# Mutating a nanobody against a cold shock domain-containing protein

The target is a cold shock domain-containing protein from the Terrabacteria group: MAAAIDDGKITKIKGSDRQTGTVLWYSSARGFGFITSQSGPDVFVHRRAIVDGSILQEGQIVDYVEVAGQKGPQADEVRVRTP

The starting nanobody, numbered sequentially along its chain: QVQLVESGGGLVQPGGSLRLSCAASGSISGISIMGWYRQAPGKQRELVAHITENGITNYADSVKGRFTISRDNAKNTVYLQMNSLKPEDTAVYYCNEKNIPDSATPENWSGVRISWGQGTQVTVSS

Backbone model:
């Protein structure tokens, strides 16, 4: 039986471009925030998109998949990058 | 409403410096994030730098180490110190402010505002 070929990440095999950004602002009480994009407009992040259990804080470096949203770019599969 | 007034652009030789200023006026409530973007002819507008009210900064990779953003909260003014300028920095530079009022929610952003200045030309030419 063949197993998945990569440790730690099944969905990444499809070649999704993960981007890196900095949390501009985030409110856990309000359930959303914004991330700086390296190449475009600021990216909206909803609480549901944060998949590692983090509460985002201003200045944190995150990686994410950028997706189109009705009101502009949104982040999905957001994880805080640890040094 | 916030009005943004940019200044400090001009013509400069490669290796030179300029300091851009953007003064914000009007009533601001909620969270304010200010920044600079630039747009060269035939290109998309791109981020140069952001700064939050708490002084957290972020820079495009192309300008790191050469540009410094700072903010004077008492004057509601953001600055961009541009050193070691290159011809590739030639662009119209736009000041921007994102305002996130207390009423904004993830489902209803009607109160989130993005304001732009009129732009100031920076030309780096030998």
């Amino acid at each position: 039986m063949a197993a998945a070929i990569d440790d730690g990440k099944i969905t990444k095999i499809k070649g999704s471009d993960r981007q890196t950004g900095t949390v501009l602002w985030y409110s856990s009480a309000r359930g959303f925030g914004f991330i700086t994009s390296q190449s475009g407009p600021d990216v909206f992040v909803h609480r549901r998109a944060i998949v590692d259990g983090s509460i985002l804080q201003e200045g944190q470096i995150v990686d994410y998949v950028e997706v189109a949203g009705q009101k502009g770019p949104q982040a999905d599969e957001v994880r805080v990058r640890t040094p | 409403q916030v009005q943004l007034v940019e200044s400090g652009g001009g013509l400069v030789q490669p290796g030179g410096s300029l300091r851009l200023s953007c003064a914000a006026s009007g009533s601001i409530s909620g969270i304010s994030i200010m920044g600079w973007y630039r747009q060269a002819p035939g290109k998309q507008r791109e981020l140069v730098a952001h700064i939050t009210e708490n002084g957290i900064t972020n820079y495009a990779d192309s300008v790191k180490g050469r540009f410094t953003i700072s903010r004077d909260n008492a004057k509601n003014t953001v600055y961009l110190q541009m050193n070691s300028l290159k011809p590739e920095d030639t662009a119209v530079y736009y000041c921007n402010e994102k305002n996130i009022p207390d009423s904004a929610t993830p489902e209803n952003w009607s109160g989130v505002r993005i304001s732009w200045g009129q732009g100031t030309q920076v030309t780096v030419s030998s």

All structures and outcomes here are computer predictions, not laboratory measurements.

1. Problem: What follows from W109->V, which shrinks a side chain in the binder's CDR3? Solution: Predicted binding is essentially unchanged, and the starting design remains the incumbent, the best so far. Neither version can be placed reliably on the target, so there are no contacts to explain the result.

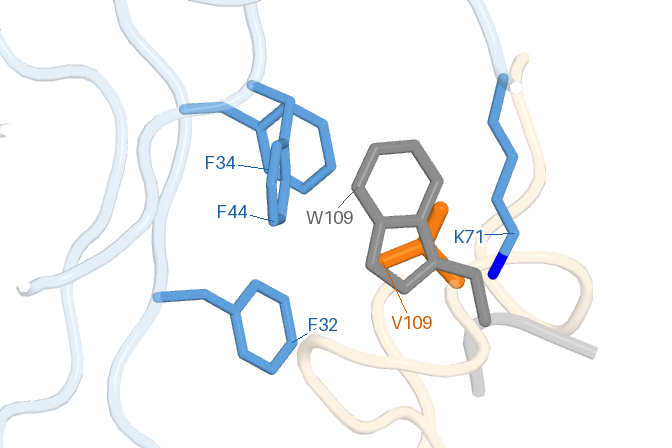
W109->V, with the old side chain gray, the new one orange, and target F32, F34, F44 and K71 blue. Throughout, dashed lines are the polar contacts of just the one model drawn; some don't hold up in repeat predictions, and the text doesn't count them.

2. Problem: How does the binder fare with I56->F in CDR2 and S110->D in CDR3? Solution: The pair is predicted to improve binding, and this variant becomes the incumbent. A well-defined complex emerges, in which F56 rests against target E58 and G59 while D110 forms a salt bridge with target K71. A flat ring can suit the exposed backbone around a glycine, and a carboxylate complements lysine, so either mutation or both could be responsible.

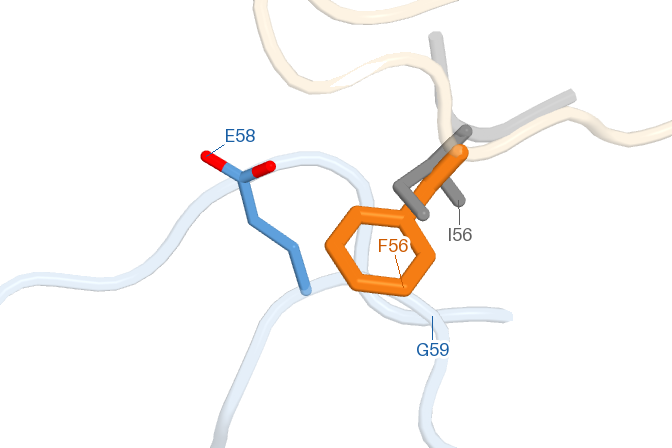
I56->F beside target E58 and G59.

3. Problem: Does Y59->T in CDR2 make a difference? Solution: It is predicted to be tolerated without gain, and the incumbent stays. Y59 only grazes target Q38, and threonine makes no lasting contact, so the ring probably has little to contribute.

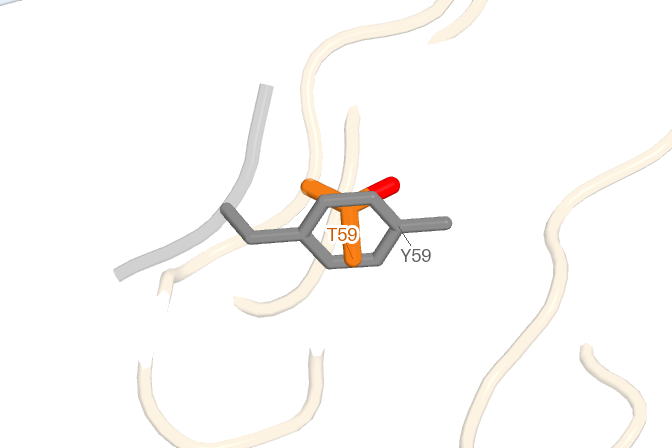
Y59->T, with no target residue near enough to draw.

4. Problem: What do F56->V in CDR2 and V112->D in CDR3 do together? Solution: They make a poorer predicted binder, which is set aside. In the incumbent, F56 covers target E58 and G59, and V112 meets target F34; the variant's position is uncertain. Losing the ring may cost contact area, and a charge beside phenylalanine may be hard to bury, but the effects cannot be separated.

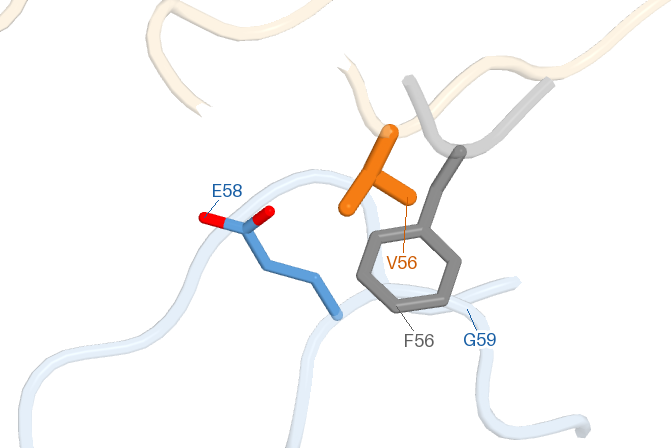
F56->V near target E58 and G59.

5. Problem: What happens with two leucines, I31->L in CDR1 and F56->L in CDR2? Solution: The combination is predicted to impair binding and is not kept. The incumbent sets I31 against target W25 and F56 against target E58 and G59, whereas the variant has no clear binding mode. Isoleucine, valine and leucine at binder position 56 all accompany uncertain placement, suggesting a preference for a ring, although no variant isolates that position.

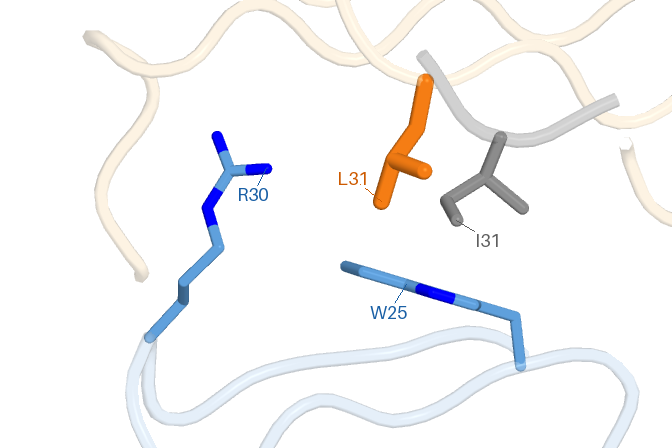
I31->L with target W25 and R30.

6. Problem: How does a variant with I31->F in CDR1 and Y59->Q in CDR2 compare? Solution: It is about level in predicted binding, so the incumbent stands. F31 lies against target W25 as isoleucine does, and Q59 gives up only a marginal contact with target Q38. Binder position 31 appears to accept hydrophobic side chains of different sizes.

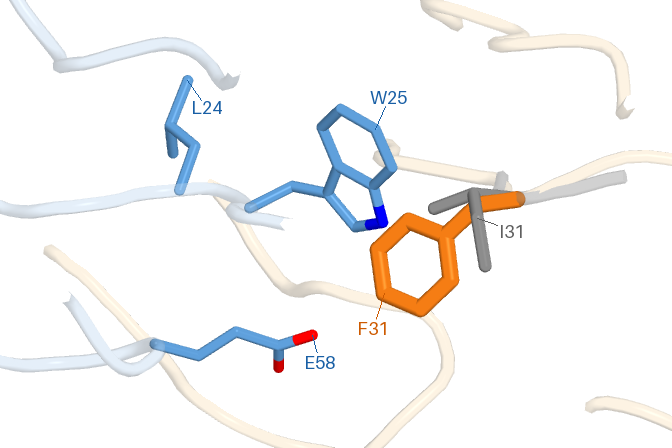
I31->F alongside target L24, W25 and E58.

7. Problem: What is the effect of I33->D in CDR1 with A104->G in CDR3? Solution: The pair is predicted to be severely damaging and is dropped. In the incumbent, I33 touches target L24 and W25, while A104 meets target F32 and makes a backbone hydrogen bond with target R30. The variant yields no dependable complex. Aspartate would bring charge onto a hydrophobic patch, and glycine would remove a methyl group and loosen the loop; either could contribute.

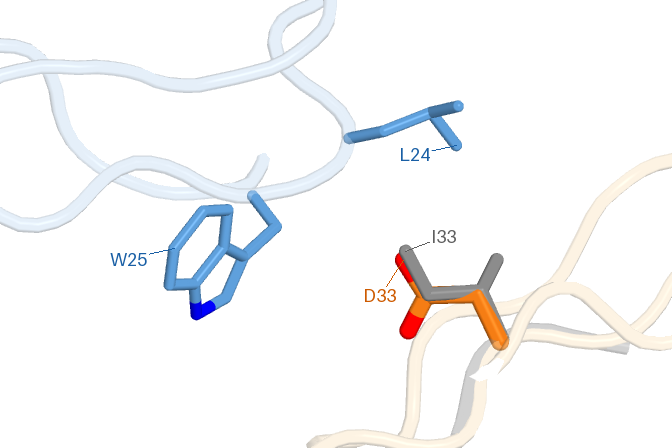
I33->D, laid onto the earlier design's pose, with target L24 and W25.

8. Problem: What comes of exchanging isomers in CDR3, with I100->L? Solution: This mutation is predicted to impair binding, so isoleucine stays. I100 nestles against target W25 and F34, but with leucine the binder's placement becomes doubtful. Since size and hydrophobicity hardly change, the position of the side chain's branch probably matters.

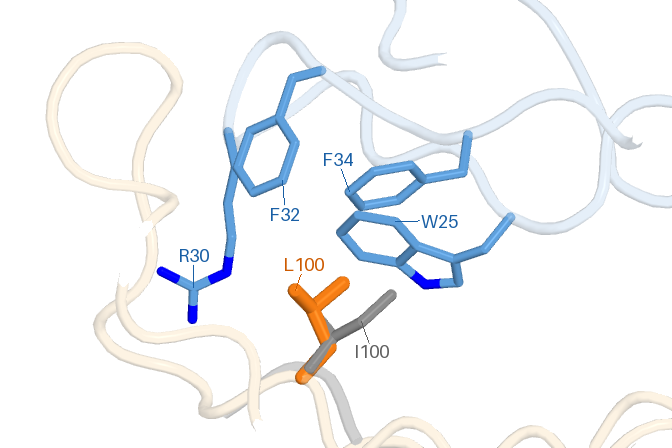
I100->L among target W25, R30, F32 and F34.

9. Problem: How do two tyrosines fare, I33->Y in CDR1 and P106->Y in CDR3? Solution: The variant is a poorer predicted binder, and neither mutation is retained. Beforehand, I33 contacts target L24 and W25, and P106 contacts target G31, F32 and H46; afterward, no arrangement is convincing. One or both tyrosines may be too bulky for these sites.

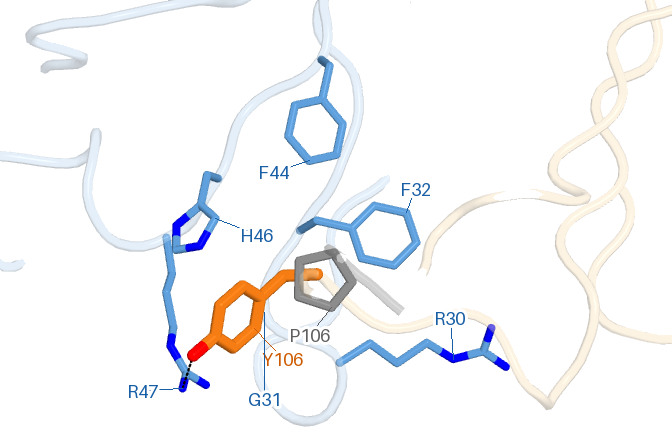
P106->Y with target residues including G31, F32 and H46.

10. Problem: What results from D102->E and P106->G, both in CDR3? Solution: Together they are predicted to be advantageous, and both pass into the new incumbent. D102's backbone hydrogen bond with target R30 gives way to a faint contact from E102. G106 trades proline's packing for a backbone-to-backbone hydrogen bond with that same arginine. Elsewhere, binder Y37 and E107 gain hydrogen bonds to target D42 and H46 respectively, binder L47 meets target T36, and binder T52 loses its hydrogen bond to target E58. Glycine's flexibility may let the binder resettle, but neither mutation can be credited alone.

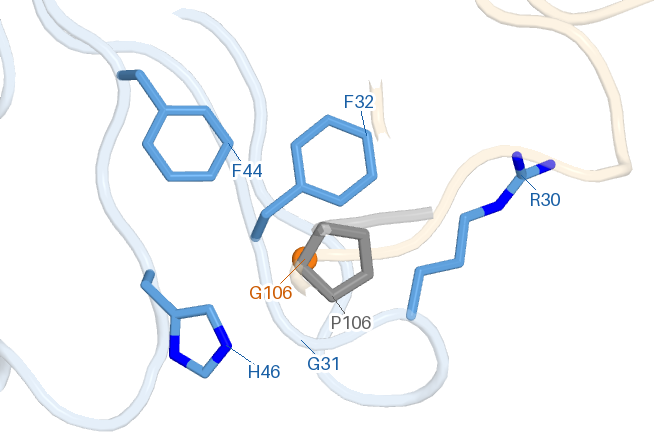
P106->G with target R30, G31, F32, F44 and H46.

11. Problem: What happens with T52->F in CDR2 and K98->R in CDR3? Solution: The result is a far poorer predicted binder, and the incumbent holds. T52 only brushes target L24 and E58, while K98 lies against target F34 and forms a salt bridge with target D42. The variant cannot be positioned with confidence. Arginine keeps the charge but may not fit lysine's geometry, and phenylalanine may crowd the interface; the blame cannot be divided.

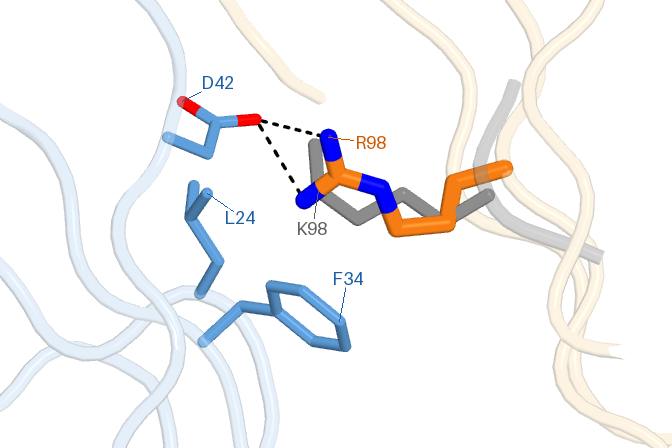
K98->R near target L24, F34 and D42.

12. Problem: How does I100->L behave in the incumbent's altered CDR3? Solution: It is again predicted to be damaging and is rejected. Here I100 contacts target W25, and leucine keeps that contact while also reaching target F32. The contacts therefore do not explain the loss, though both tests suggest that isoleucine's shape suits this loop better.

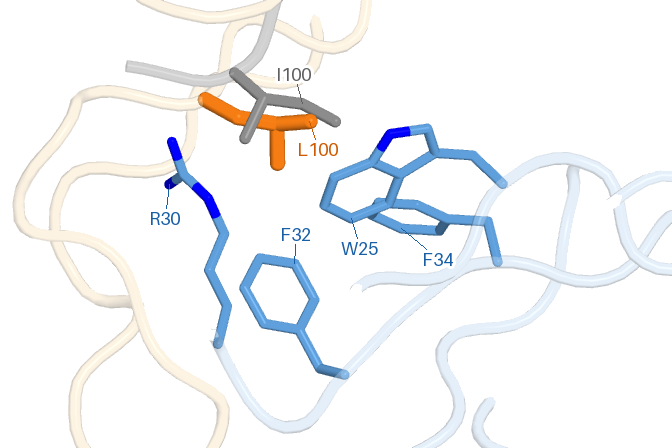
I100->L beside target W25, R30, F32 and F34.

13. Problem: What do I33->Y in CDR1 and G106->Y in CDR3 do to this incumbent? Solution: They are predicted to impair binding greatly and are discarded. The incumbent has I33 against target W25 and G106 hydrogen-bonded to the backbone of target R30, but the variant has no trustworthy placement. Excess bulk is again plausible, though with the tyrosines always paired, the responsible site is unknown.

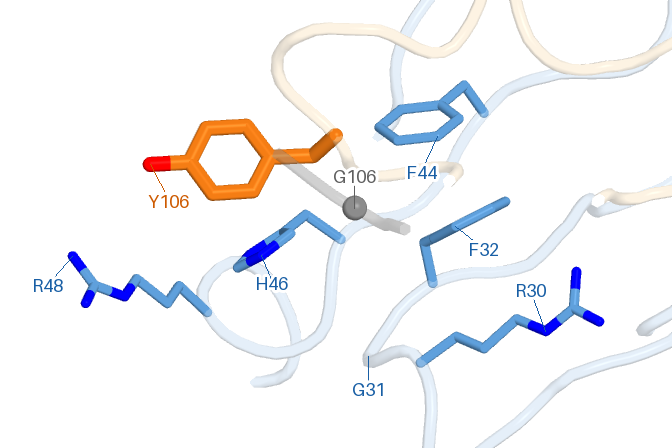
G106->Y with target residues including R30, F32 and H46.

14. Problem: How does the binder respond to E107->L and I114->M in CDR3? Solution: It becomes a poorer predicted binder, so neither mutation is carried forward. Leucine cannot reproduce E107's hydrogen bond to target H46 and merely skims target H46 and R48. M114 loses isoleucine's contact with target F34, and binder V112 loses contact with target F32. Both polar and hydrophobic losses could contribute.

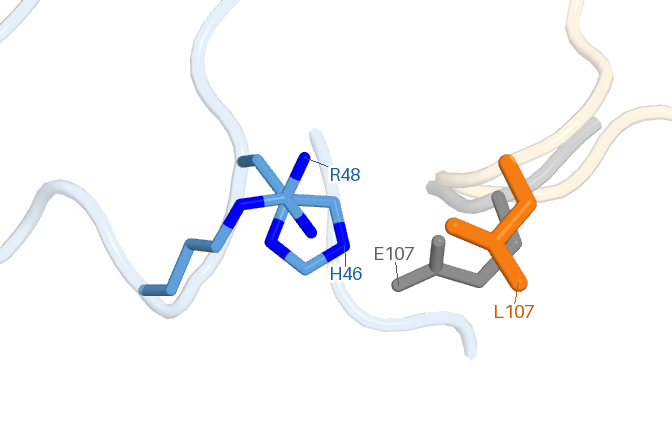
E107->L next to target H46 and R48.

15. Problem: What is the effect of N58->I in CDR2? Solution: It is predicted to improve binding greatly, and the variant becomes the incumbent. Asparagine scarcely reaches target T22 and G59, whereas isoleucine sits against target T22, L24 and T36. The leucine and the threonine methyl groups offer a nonpolar surface that probably suits a hydrocarbon better than an amide. Binder H50 also meets target T36, and binder Y59 and D61 gain backbone hydrogen bonds with target Q38. Binder Y37 and L47 give up their links to target D42 and T36.

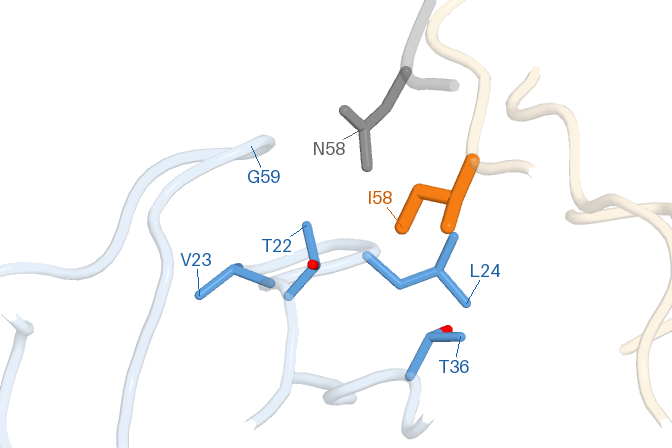
N58->I with target T22, V23, L24, T36 and G59.

16. Problem: Does shortening a CDR1 side chain with I31->V matter? Solution: The mutation is predicted to be neutral, leaving the incumbent in place. Valine still reaches target W25, as isoleucine and phenylalanine do, which suggests that this contact needs no exact shape.

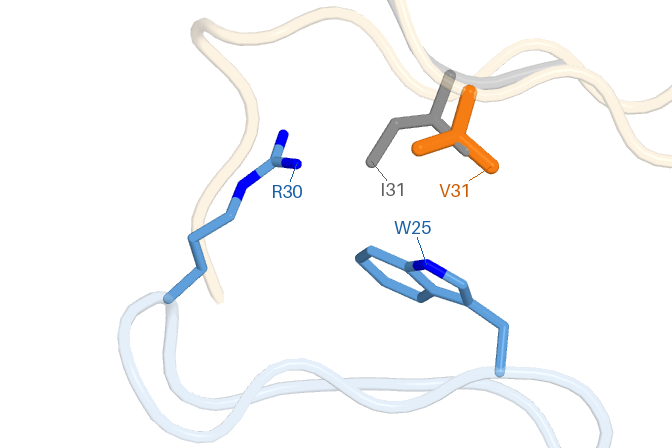
I31->V near target W25 and R30.

17. Problem: What follows from N108->S in CDR3? Solution: It is predicted to be tolerated but brings no advantage, and is not adopted. Asparagine has no persistent target contact, and serine only fringes target F44 and Q74. Binder I33 and H50 gain packing against target F34 and D42 respectively, while binder K98 loses its packing against target F34. These shifts may be minor or may cancel.

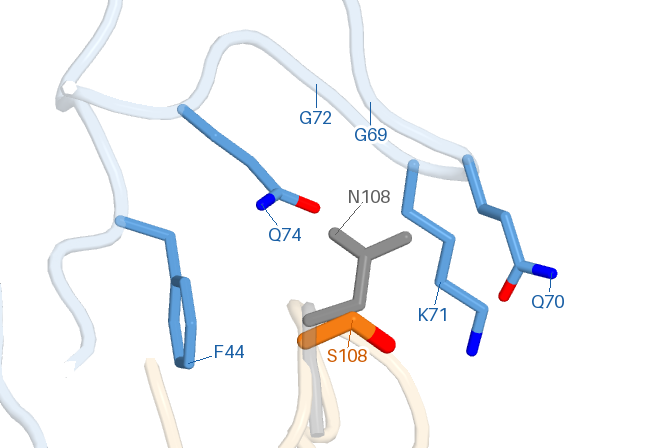
N108->S with target residues including F44, K71 and Q74.

The best design overall is variant 15, a far better predicted binder than the start, carrying I56->F, N58->I, D102->E, P106->G and S110->D: QVQLVESGGGLVQPGGSLRLSCAASGSISGISIMGWYRQAPGKQRELVAHITENGFTIYADSVKGRFTISRDNAKNTVYLQMNSLKPEDTAVYYCNEKNIPESATGENWDGVRISWGQGTQVTVSS

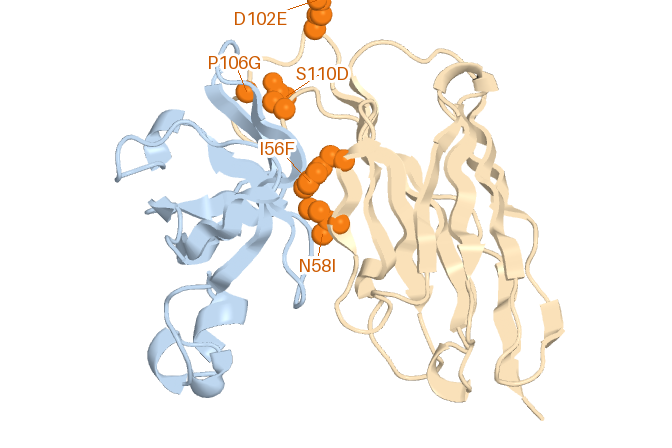
The whole final complex, with the target pale blue, the binder pale orange, and side chains that differ from the start as orange spheres.

The predictions favor a binder that covers two neighboring patches with hydrophobic side chains. On the target's aromatic patch of W25, F32, F34 and F44, the final design places I31, I33, I100, A104, W109 and V112. Isoleucine is preferred to leucine at binder position 100, while position 31 also accepts valine or phenylalanine. Around target T22, L24 and T36, binder I58 gives the clearest predicted gain from a single mutation, and an aromatic F56 appears to suit nearby target E58 and G59.

Polar partners complete the modelled interface. Binder K98 and H50 engage target D42, binder E107 pairs with target R48, and binder N54 hydrogen-bonds to target E58. Backbone hydrogen bonds join binder Y59 and D61 to target Q38, and binder P101 to target R30. The bonds first made by binder D110 and G106 are not among the final contacts, so they may not be essential.

The predictions disfavor charge at binder positions 33 and 112, tyrosine at 33 and 106, aliphatic residues at 56, larger side chains at 52 and 98, and leucine at 107. These cautions come from paired mutations, so each is less certain than the case for keeping I58 and I100.